A binder to this site on a PaaI family thioesterase from Lysinibacillus endophyticus faces a mixed surface, where exposed hydrophobic side chains lie among lysines and acidic residues on strands and their adjoining loops. Covering the nonpolar groups is favorable, but taking water away from the neighboring charges has a cost. The binder here is an antibody Fv.

Target sequence: MTSEYISPFWEHISLKVTLSADGKSEVTIPVQKEVLNFGGNVQGGVIATLIDVATGSAVASILSEGQKIVTTDLTIHYVLPGQGKMLTGKGHIKHKGRTLAVANGEVFNDAGQLIALGSASFRIIE

Starting design: VH: QVQLQESGAELVRPGASVKLSCKASGYTSGSYVINWVKQRPGQGLEWIGNIDLDDGETNYNQKFKDKATLTVDKSSNTAYIQLSSPTSEDSAVYYCTRVHGGTAYWGQGTTLTVSA VL: DIQLTQSPALMSASPGEKVTMTCSASSSDTYIYWYQQKPRSSPKPWIYLNNKLISGVPARFSGSGSGTSYSLTISSMEAEDAATYYCQQRTTYPFTFGGGTKLELK

A model of the two together, with the target as the first chain:
């Protein structure tokens, strides 16, 4: 899926892909009430979405025309509560074969604190 | 690309309050947290605190809480550090920095000299 | 507060020698950022998240470590590597730096 494709879910949480090139990506969300849990921190599922989109956008940047990906595994290690004014996800590809791709991701807040680390596997189709 | 432009070198008498500036430019979006770092001649780096350029929210190193006051002017994207009652111990280079996506961007530093 | 202790404070190496310097954290689960600083210059980011090289940093540099013990290694010293190296943590406020390791060309 290219960085130009915007889903309604991404729109609802104001997720933006700001870089998708050469096996690397950058993805942002503003920390707004739509993404908060009852304790006032960013929901773990939103942080997982950041890593899924960042890793997926990194893989997408090196796909051939007509290829698409679907997530097959997503692993998240939460390091700190999701706090700050903005979260930034960074993705970078680790492996691309004919049908399998793997990428790593990190989420930082606007103070430069590491919020989460993760990895994702993708099936390449078509 | 983010650029941080700091004010010029300062020479002040002991006790005369001083205010240094850091202007942020060259970025299109995102939150703007500016950190301040002190380095005395021939010595290491000390984190003073940070401030959000949008709403002025601060975090201080407790060591500097009674020495440094961080403020912002949102309209000019400029952060300030004010040093109260300077002594010779405050003579140092003061850096402003911003971290984005794990990468730190540093200003050129402002040398403050507090005369004997 | 997380204190970072760098060791040694001062060291020398001849061209071609392997260099290792350490950064010890007072608390586990810390992520370390390394900087290179030359005289009259701002610190430059060098390594982030313990072991990831900043773009443009020569491949002879590496970072390692976990828990409370971290290292910066130069596999083969070059003259341009003479500098002071600092470690930093940005996990917990206040953010803190190590005291630095000054590396001189022998």
């Amino acid at each position: 899926m290219t960085s130009e494709y915007i889903s309604p879910f991404w729109e609802h949480i104001s997720l933006k892909v700001t870089l998708s090139a050469d096996g690397k990506s950058e993805v942002t969300i503003p920390v707004q009430k739509e993404v908060l849990n009852f304790g006032g921190n960013v929901q773990g599922g939103v942080i997982a979405t950041l890593i899924d989109v960042a890793t997926g956008s990194a893989v997408a940047s090196i796909l051939s025309e007509g290829q698409k990906i679907v997530t097959t595994d997503l692993t998240i290690h939460y390091v700190l509560p999701g706090q700050g004014k903005m979260l930034t996800g960074k993705g970078h590809i680790k492996h691309k074969g004919r049908t399998l791709a793997v990428a790593n991701g990190e989420v930082f807040n606007d103070a430069g604190q590491l919020i989460a680390l993760g990895s994702a596997s993708f099936r390449i189709i078509e | 690309q983010v650029q941080l432009q700091e004010s010029g070198a300062e020479l002040v008498r002991p006790g005369a309050s001083v205010k240094l500036s850091c202007k942020a430019s060259g970025y299109t979006s995102g939150s703007y947290v500016i950190n301040w770092v002190k380095q005395r001649p021939g010595q290491g780096l000390e984190w003073i605190g940070n401030i959000d350029l949008d709403d002025g929210e601060t975090n201080y190193n407790q060591k500097f809480k009674d020495k440094a006051t961080l403020t912002v002017d949102k309209s000019s994207n400029t952060a300030y550090i004010q040093l109260s009652s300077p002594t010779s111990e405050d003579s140092a280079v003061y850096y402003c920095t911003r971290v984005h996506g794990g990468t730190a961007y540093w200003g050129q530093g402002t040398t403050l000299t507090v005369s004997a | 507060d997380i204190q970072l202790t760098q060791s040694p404070a001062l060291m020398s190496a001849s061209p071609g020698e392997k260099v290792t310097m350490t950064c010890s954290a007072s608390s586990s689960d810390t992520y370390i950022y390394w900087y290179q600083q030359k005289p009259r210059s701002s610190p430059k980011p060098w390594i982030y998240l313990n072991n990831k090289l900043i773009s443009g940093v020569p491949a002879r540099f590496s970072g390692s470590g976990s828990g409370t013990s971290y290292s910066l290694t130069i596999s083969s010293m070059e003259a341009e590597d003479a500098a002071t190296y600092y470690c930093q943590q940005r996990t917990t406020y206040p953010f803190t730096f190590g005291g630095g390791t000054k590396l001189e060309l022998k």

All structures and outcomes described here come from computation, and none has been measured in the laboratory. Residues are numbered sequentially along each chain rather than by an antibody convention. Each variant is compared with the current lead, which is initially the starting design.

Heavy-chain V33E, in CDR-H1, is expected to hurt badly. The valine rests against target loop residues D110 and A111, whereas the glutamate variant cannot be placed reliably on the target. A likely cause is that a nonpolar contact gives way to a carboxylate beside the negative charge of target D110.

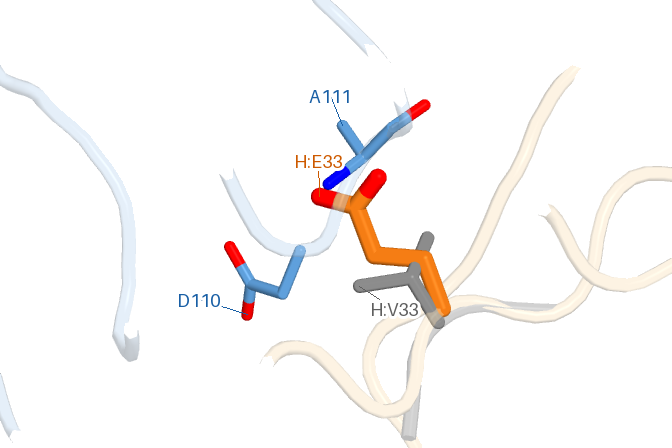
Heavy-chain V33E is overlaid on the earlier pose, with the old side chain in gray, the new one in orange, and target D110 and A111 in blue. These views use one predicted model apiece and draw its polar contacts as dashes; the text goes by what most predictions agree on, which may be fewer bonds.

Heavy-chain G101Y, in CDR-H3, makes the antibody far less likely to bind, by the model. The glycine only grazes target K90 and F108, and with tyrosine no dependable binding arrangement emerges. There may be too little room between this loop and the target strands for an aromatic ring.

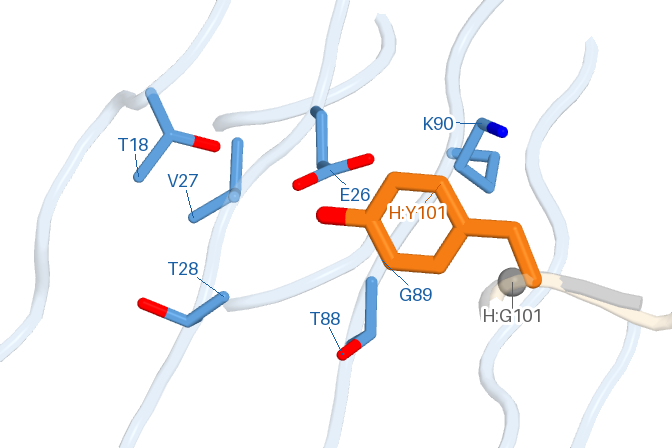
Heavy-chain G101Y is overlaid on the earlier pose near target E26, T28, T88 and K90.

Heavy-chain S31P, in CDR-H1, is expected to help, and this variant becomes the current lead. Serine lies against target K85 and D110 and hydrogen-bonds to the latter. Proline gives up that bond but touches both residues and adds target M86, while heavy-chain V33 loses contact with target A111. The broader nonpolar contact, perhaps together with a stiffer loop, appears to outweigh these losses.

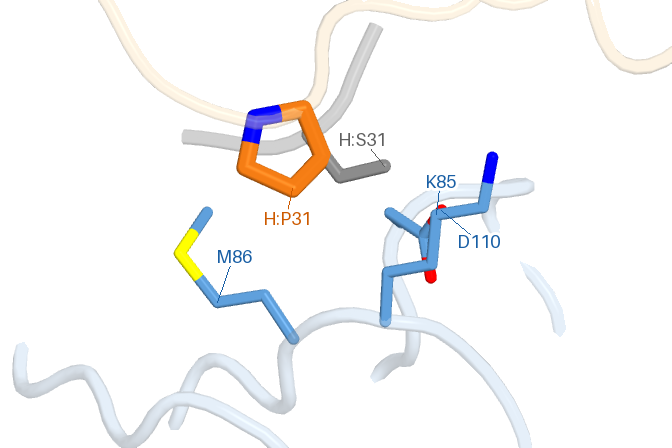
Heavy-chain S31P is shown with target K85, M86 and D110.

With heavy-chain D52S, in CDR-H2, predicted binding is essentially unchanged, so the current lead stays. The aspartate forms a salt bridge with target K85 but also sits near the like charge of target D110. Serine hardly reaches the lysine, and heavy-chain V33 regains target A111. Removing an attraction and a repulsion together plausibly leaves little net effect.

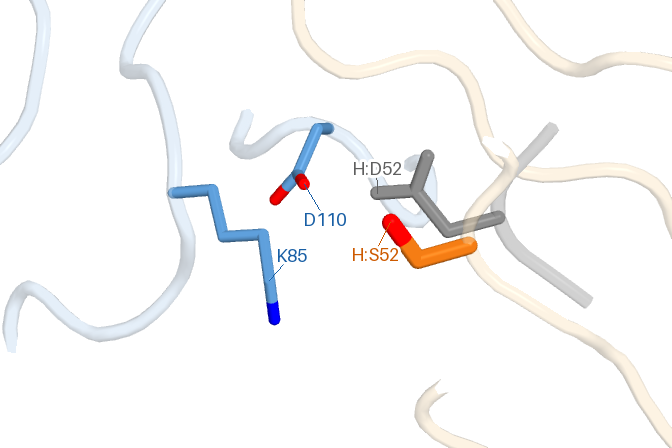
Heavy-chain D52S appears beside target K85 and D110.

By the model, light-chain Y33V, in CDR-L1, leaves the antibody much less likely to bind. The tyrosine only brushes target F108, G112 and L114, and valine has no consistent contact. Such light contacts do not explain so large a penalty, although the ring may also support the neighboring binder loops.

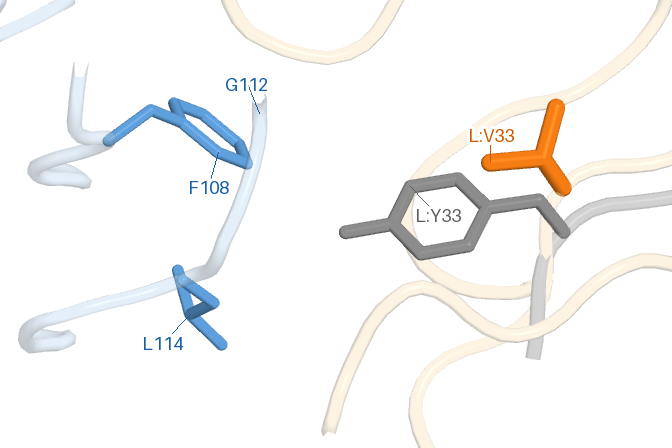
Light-chain Y33V is drawn with target F108, G112 and L114.

Light-chain Y31N, in the same loop, is expected to hurt severely. The tyrosine covers a hydrophobic cluster formed by target V79, L114 and L117, and the asparagine variant yields no trustworthy complex. A short, polar amide is probably a poor substitute for a broad ring over these aliphatic side chains.

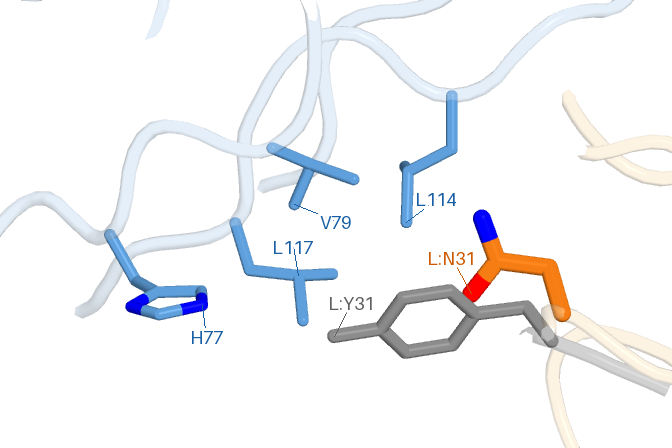
Light-chain Y31N is superimposed on the earlier pose with target H77, V79, L114 and L117.

The heavy-chain G101D variant is less likely to bind, by the model. Where glycine made only glancing contacts, aspartate lies against target K90 and forms a salt bridge with it, but heavy-chain P31 loses target D110. Since tyrosine also fares poorly here, the position may need the small size or backbone freedom of glycine more than a new charge pair.

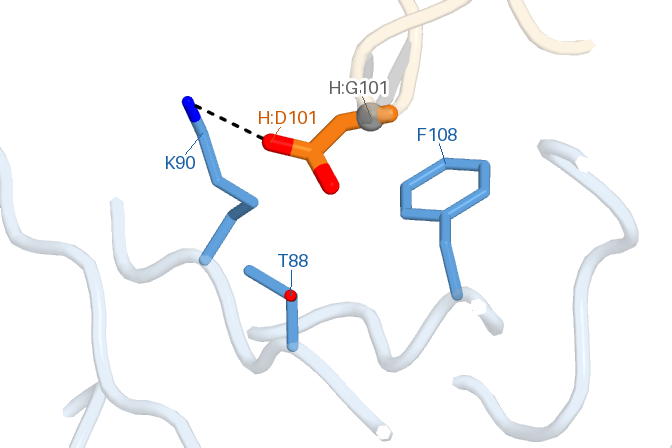
Heavy-chain G101D is shown near target T88, K90 and F108.

Heavy-chain D52N is expected neither to help nor to hurt, and is not carried forward. The neutral amide loses the salt bridge to target K85 but replaces the repulsion from target D110 with a hydrogen bond. Heavy-chain V33 again recovers target A111. As with serine, gains and losses seem to cancel at this position between opposite charges.

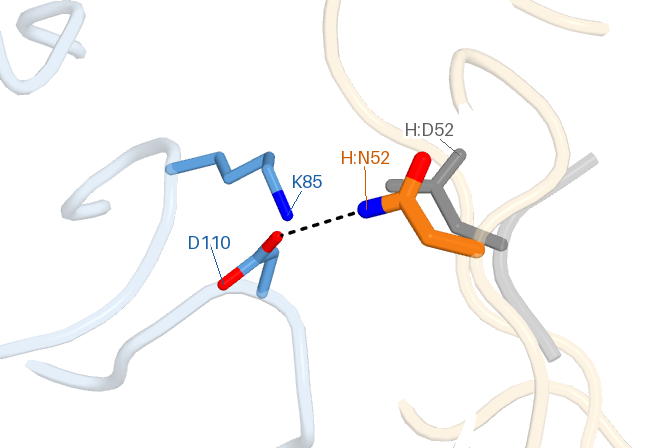
Heavy-chain D52N is drawn beside target K85 and D110.

Heavy-chain D55T, also in CDR-H2, is expected to hurt greatly. The aspartate forms a salt bridge with target K85, which threonine scarcely touches. The antibody shifts on the target, separating heavy-chain P31 from target D110 and light-chain Y31 from target V79. This charge pair may therefore help to position both chains.

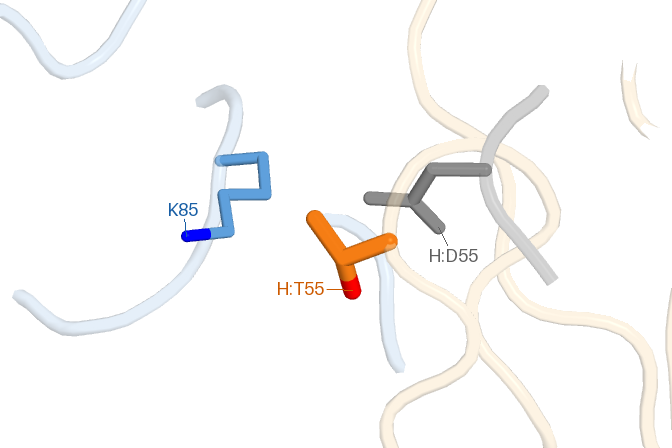
Heavy-chain D55T is shown with target K85.

Binding becomes less likely, by the model, with light-chain F95V in CDR-L3. Phenylalanine leans on target Q113, whereas valine holds no lasting contact. Nearby, light-chain R90 gains hydrogen bonds to the backbone of target G112 and, through its own backbone, to target Q113, which light-chain Y93 now also touches. These additions apparently do not make up for the missing ring.

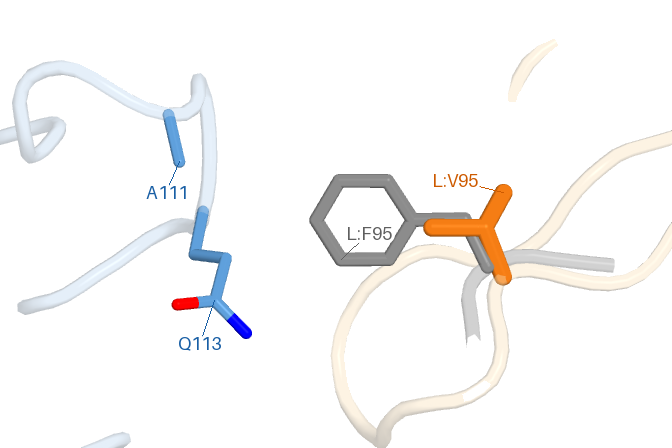
Light-chain F95V appears with target A111 and Q113.

Light-chain L49V, in CDR-L2, is expected to help, and it joins heavy-chain S31P in the current lead. Just before this change, leucine contacts target E106 and L114. Valine instead meets target F108, L114 and L117, an entirely hydrophobic set. Light-chain K52 now lies against target E106, and light-chain R90 hydrogen-bonds to the backbone of target G112. The smaller side chain seems to allow a better sorting of partners, nonpolar with nonpolar and lysine with glutamate.

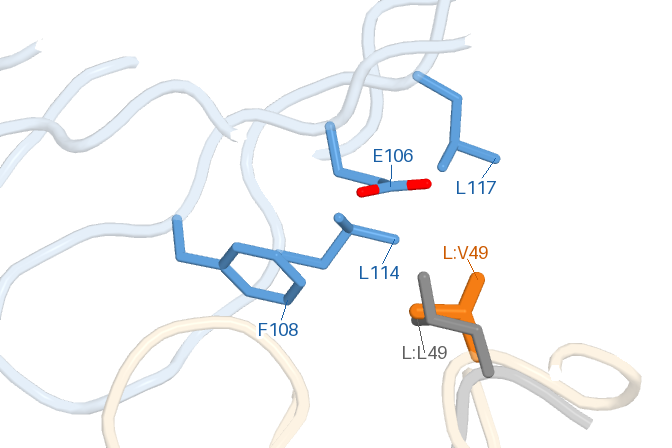
Light-chain L49V is shown among target E106, F108, L114 and L117.

Heavy-chain D55G gives a variant that is less likely to bind, by the model. The salt bridge to target K85 disappears and light-chain V49 loses target L117, although heavy-chain V33 gains contact with target D110 and A111, and heavy-chain D52 settles against the lysine. Glycine and threonine differ greatly in shape but both remove the charge, which points to the salt bridge as their shared loss.

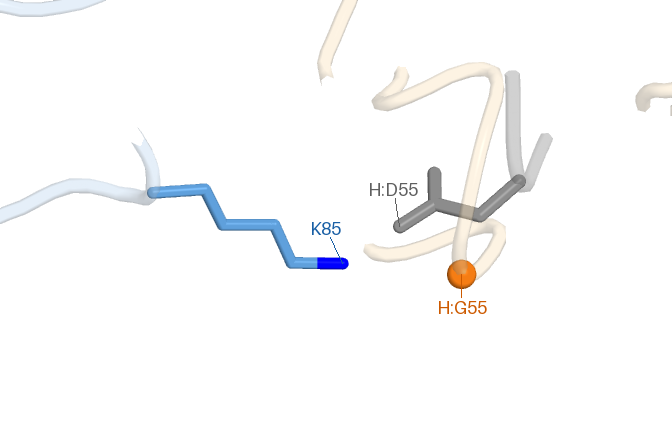
Heavy-chain D55G is drawn next to target K85.

Light-chain F95E is expected to hurt. The ring's contact with target Q113 is replaced by a marginal one with target A111, and light-chain R90 loses its hydrogen bond to target G112. Elsewhere, heavy-chain V33 reaches target A111, and light-chain K52 gains contact with target H92 and a salt bridge to target E106. Taken with the valine result, this suggests that a large nonpolar face suits the position better than a short or charged side chain.

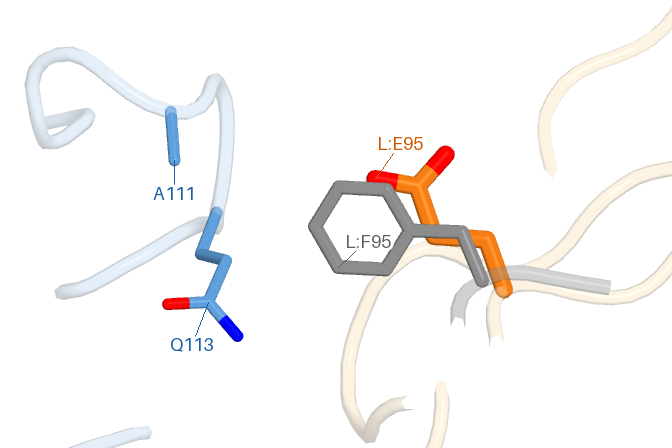
Light-chain F95E is shown beside target A111 and Q113.

With heavy-chain P31M, the antibody is less likely to bind, by the model. Methionine keeps proline's contacts with target K85 and M86 but not with target D110, and heavy-chain E57 loses its salt bridge to the lysine. New contacts from heavy-chain V33 to target D110 and A111, and from heavy-chain D52 to target K85, do not compensate. Reaching target M86 thus seems insufficient, and proline's compact, rigid ring may matter too.

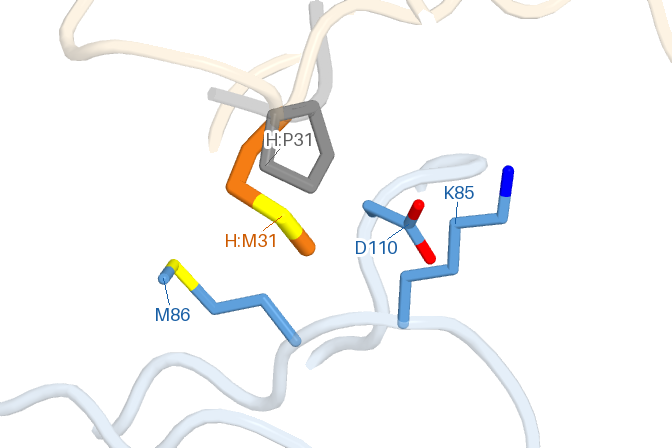
Heavy-chain P31M appears with target K85, M86 and D110.

The best design overall carries heavy-chain S31P and light-chain L49V. By the model, it is far more likely to bind than the starting design, and its interface is predicted with confidence.

Final design: VH: QVQLQESGAELVRPGASVKLSCKASGYTSGPYVINWVKQRPGQGLEWIGNIDLDDGETNYNQKFKDKATLTVDKSSNTAYIQLSSPTSEDSAVYYCTRVHGGTAYWGQGTTLTVSA VL: DIQLTQSPALMSASPGEKVTMTCSASSSDTYIYWYQQKPRSSPKPWIYVNNKLISGVPARFSGSGSGTSYSLTISSMEAEDAATYYCQQRTTYPFTFGGGTKLELK

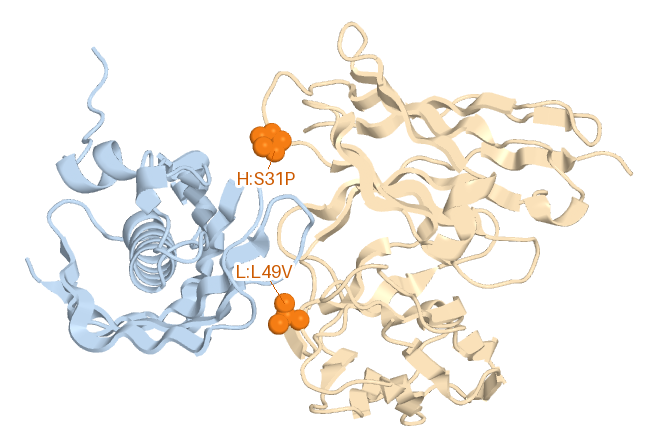
The whole final complex is shown with the target in pale blue, the binder in pale orange, and the side chains changed by heavy-chain S31P and light-chain L49V as orange spheres.

For this target, the predictions favor nonpolar cover from the light chain: an aromatic ring at light-chain 31 over target V79, L114 and L117, and a compact valine at light-chain 49 against target F108, L114 and L117. They also favor phenylalanine at light-chain 95 against target Q113, and tyrosine at light-chain 33 despite its sparse contacts. Around target K85, they favor a rigid proline at heavy-chain 31 and an acidic side chain at heavy-chain 55, with heavy-chain E57 supplying another salt bridge. Heavy-chain 52 is more tolerant, accepting aspartate, serine or asparagine about equally.

The predictions argue against replacing those light-chain rings with smaller side chains, removing the charge at heavy-chain 55, or placing an acid at heavy-chain 33 beside target D110. They also favor leaving heavy-chain 101 as glycine, even when a larger residue there offers a new salt bridge.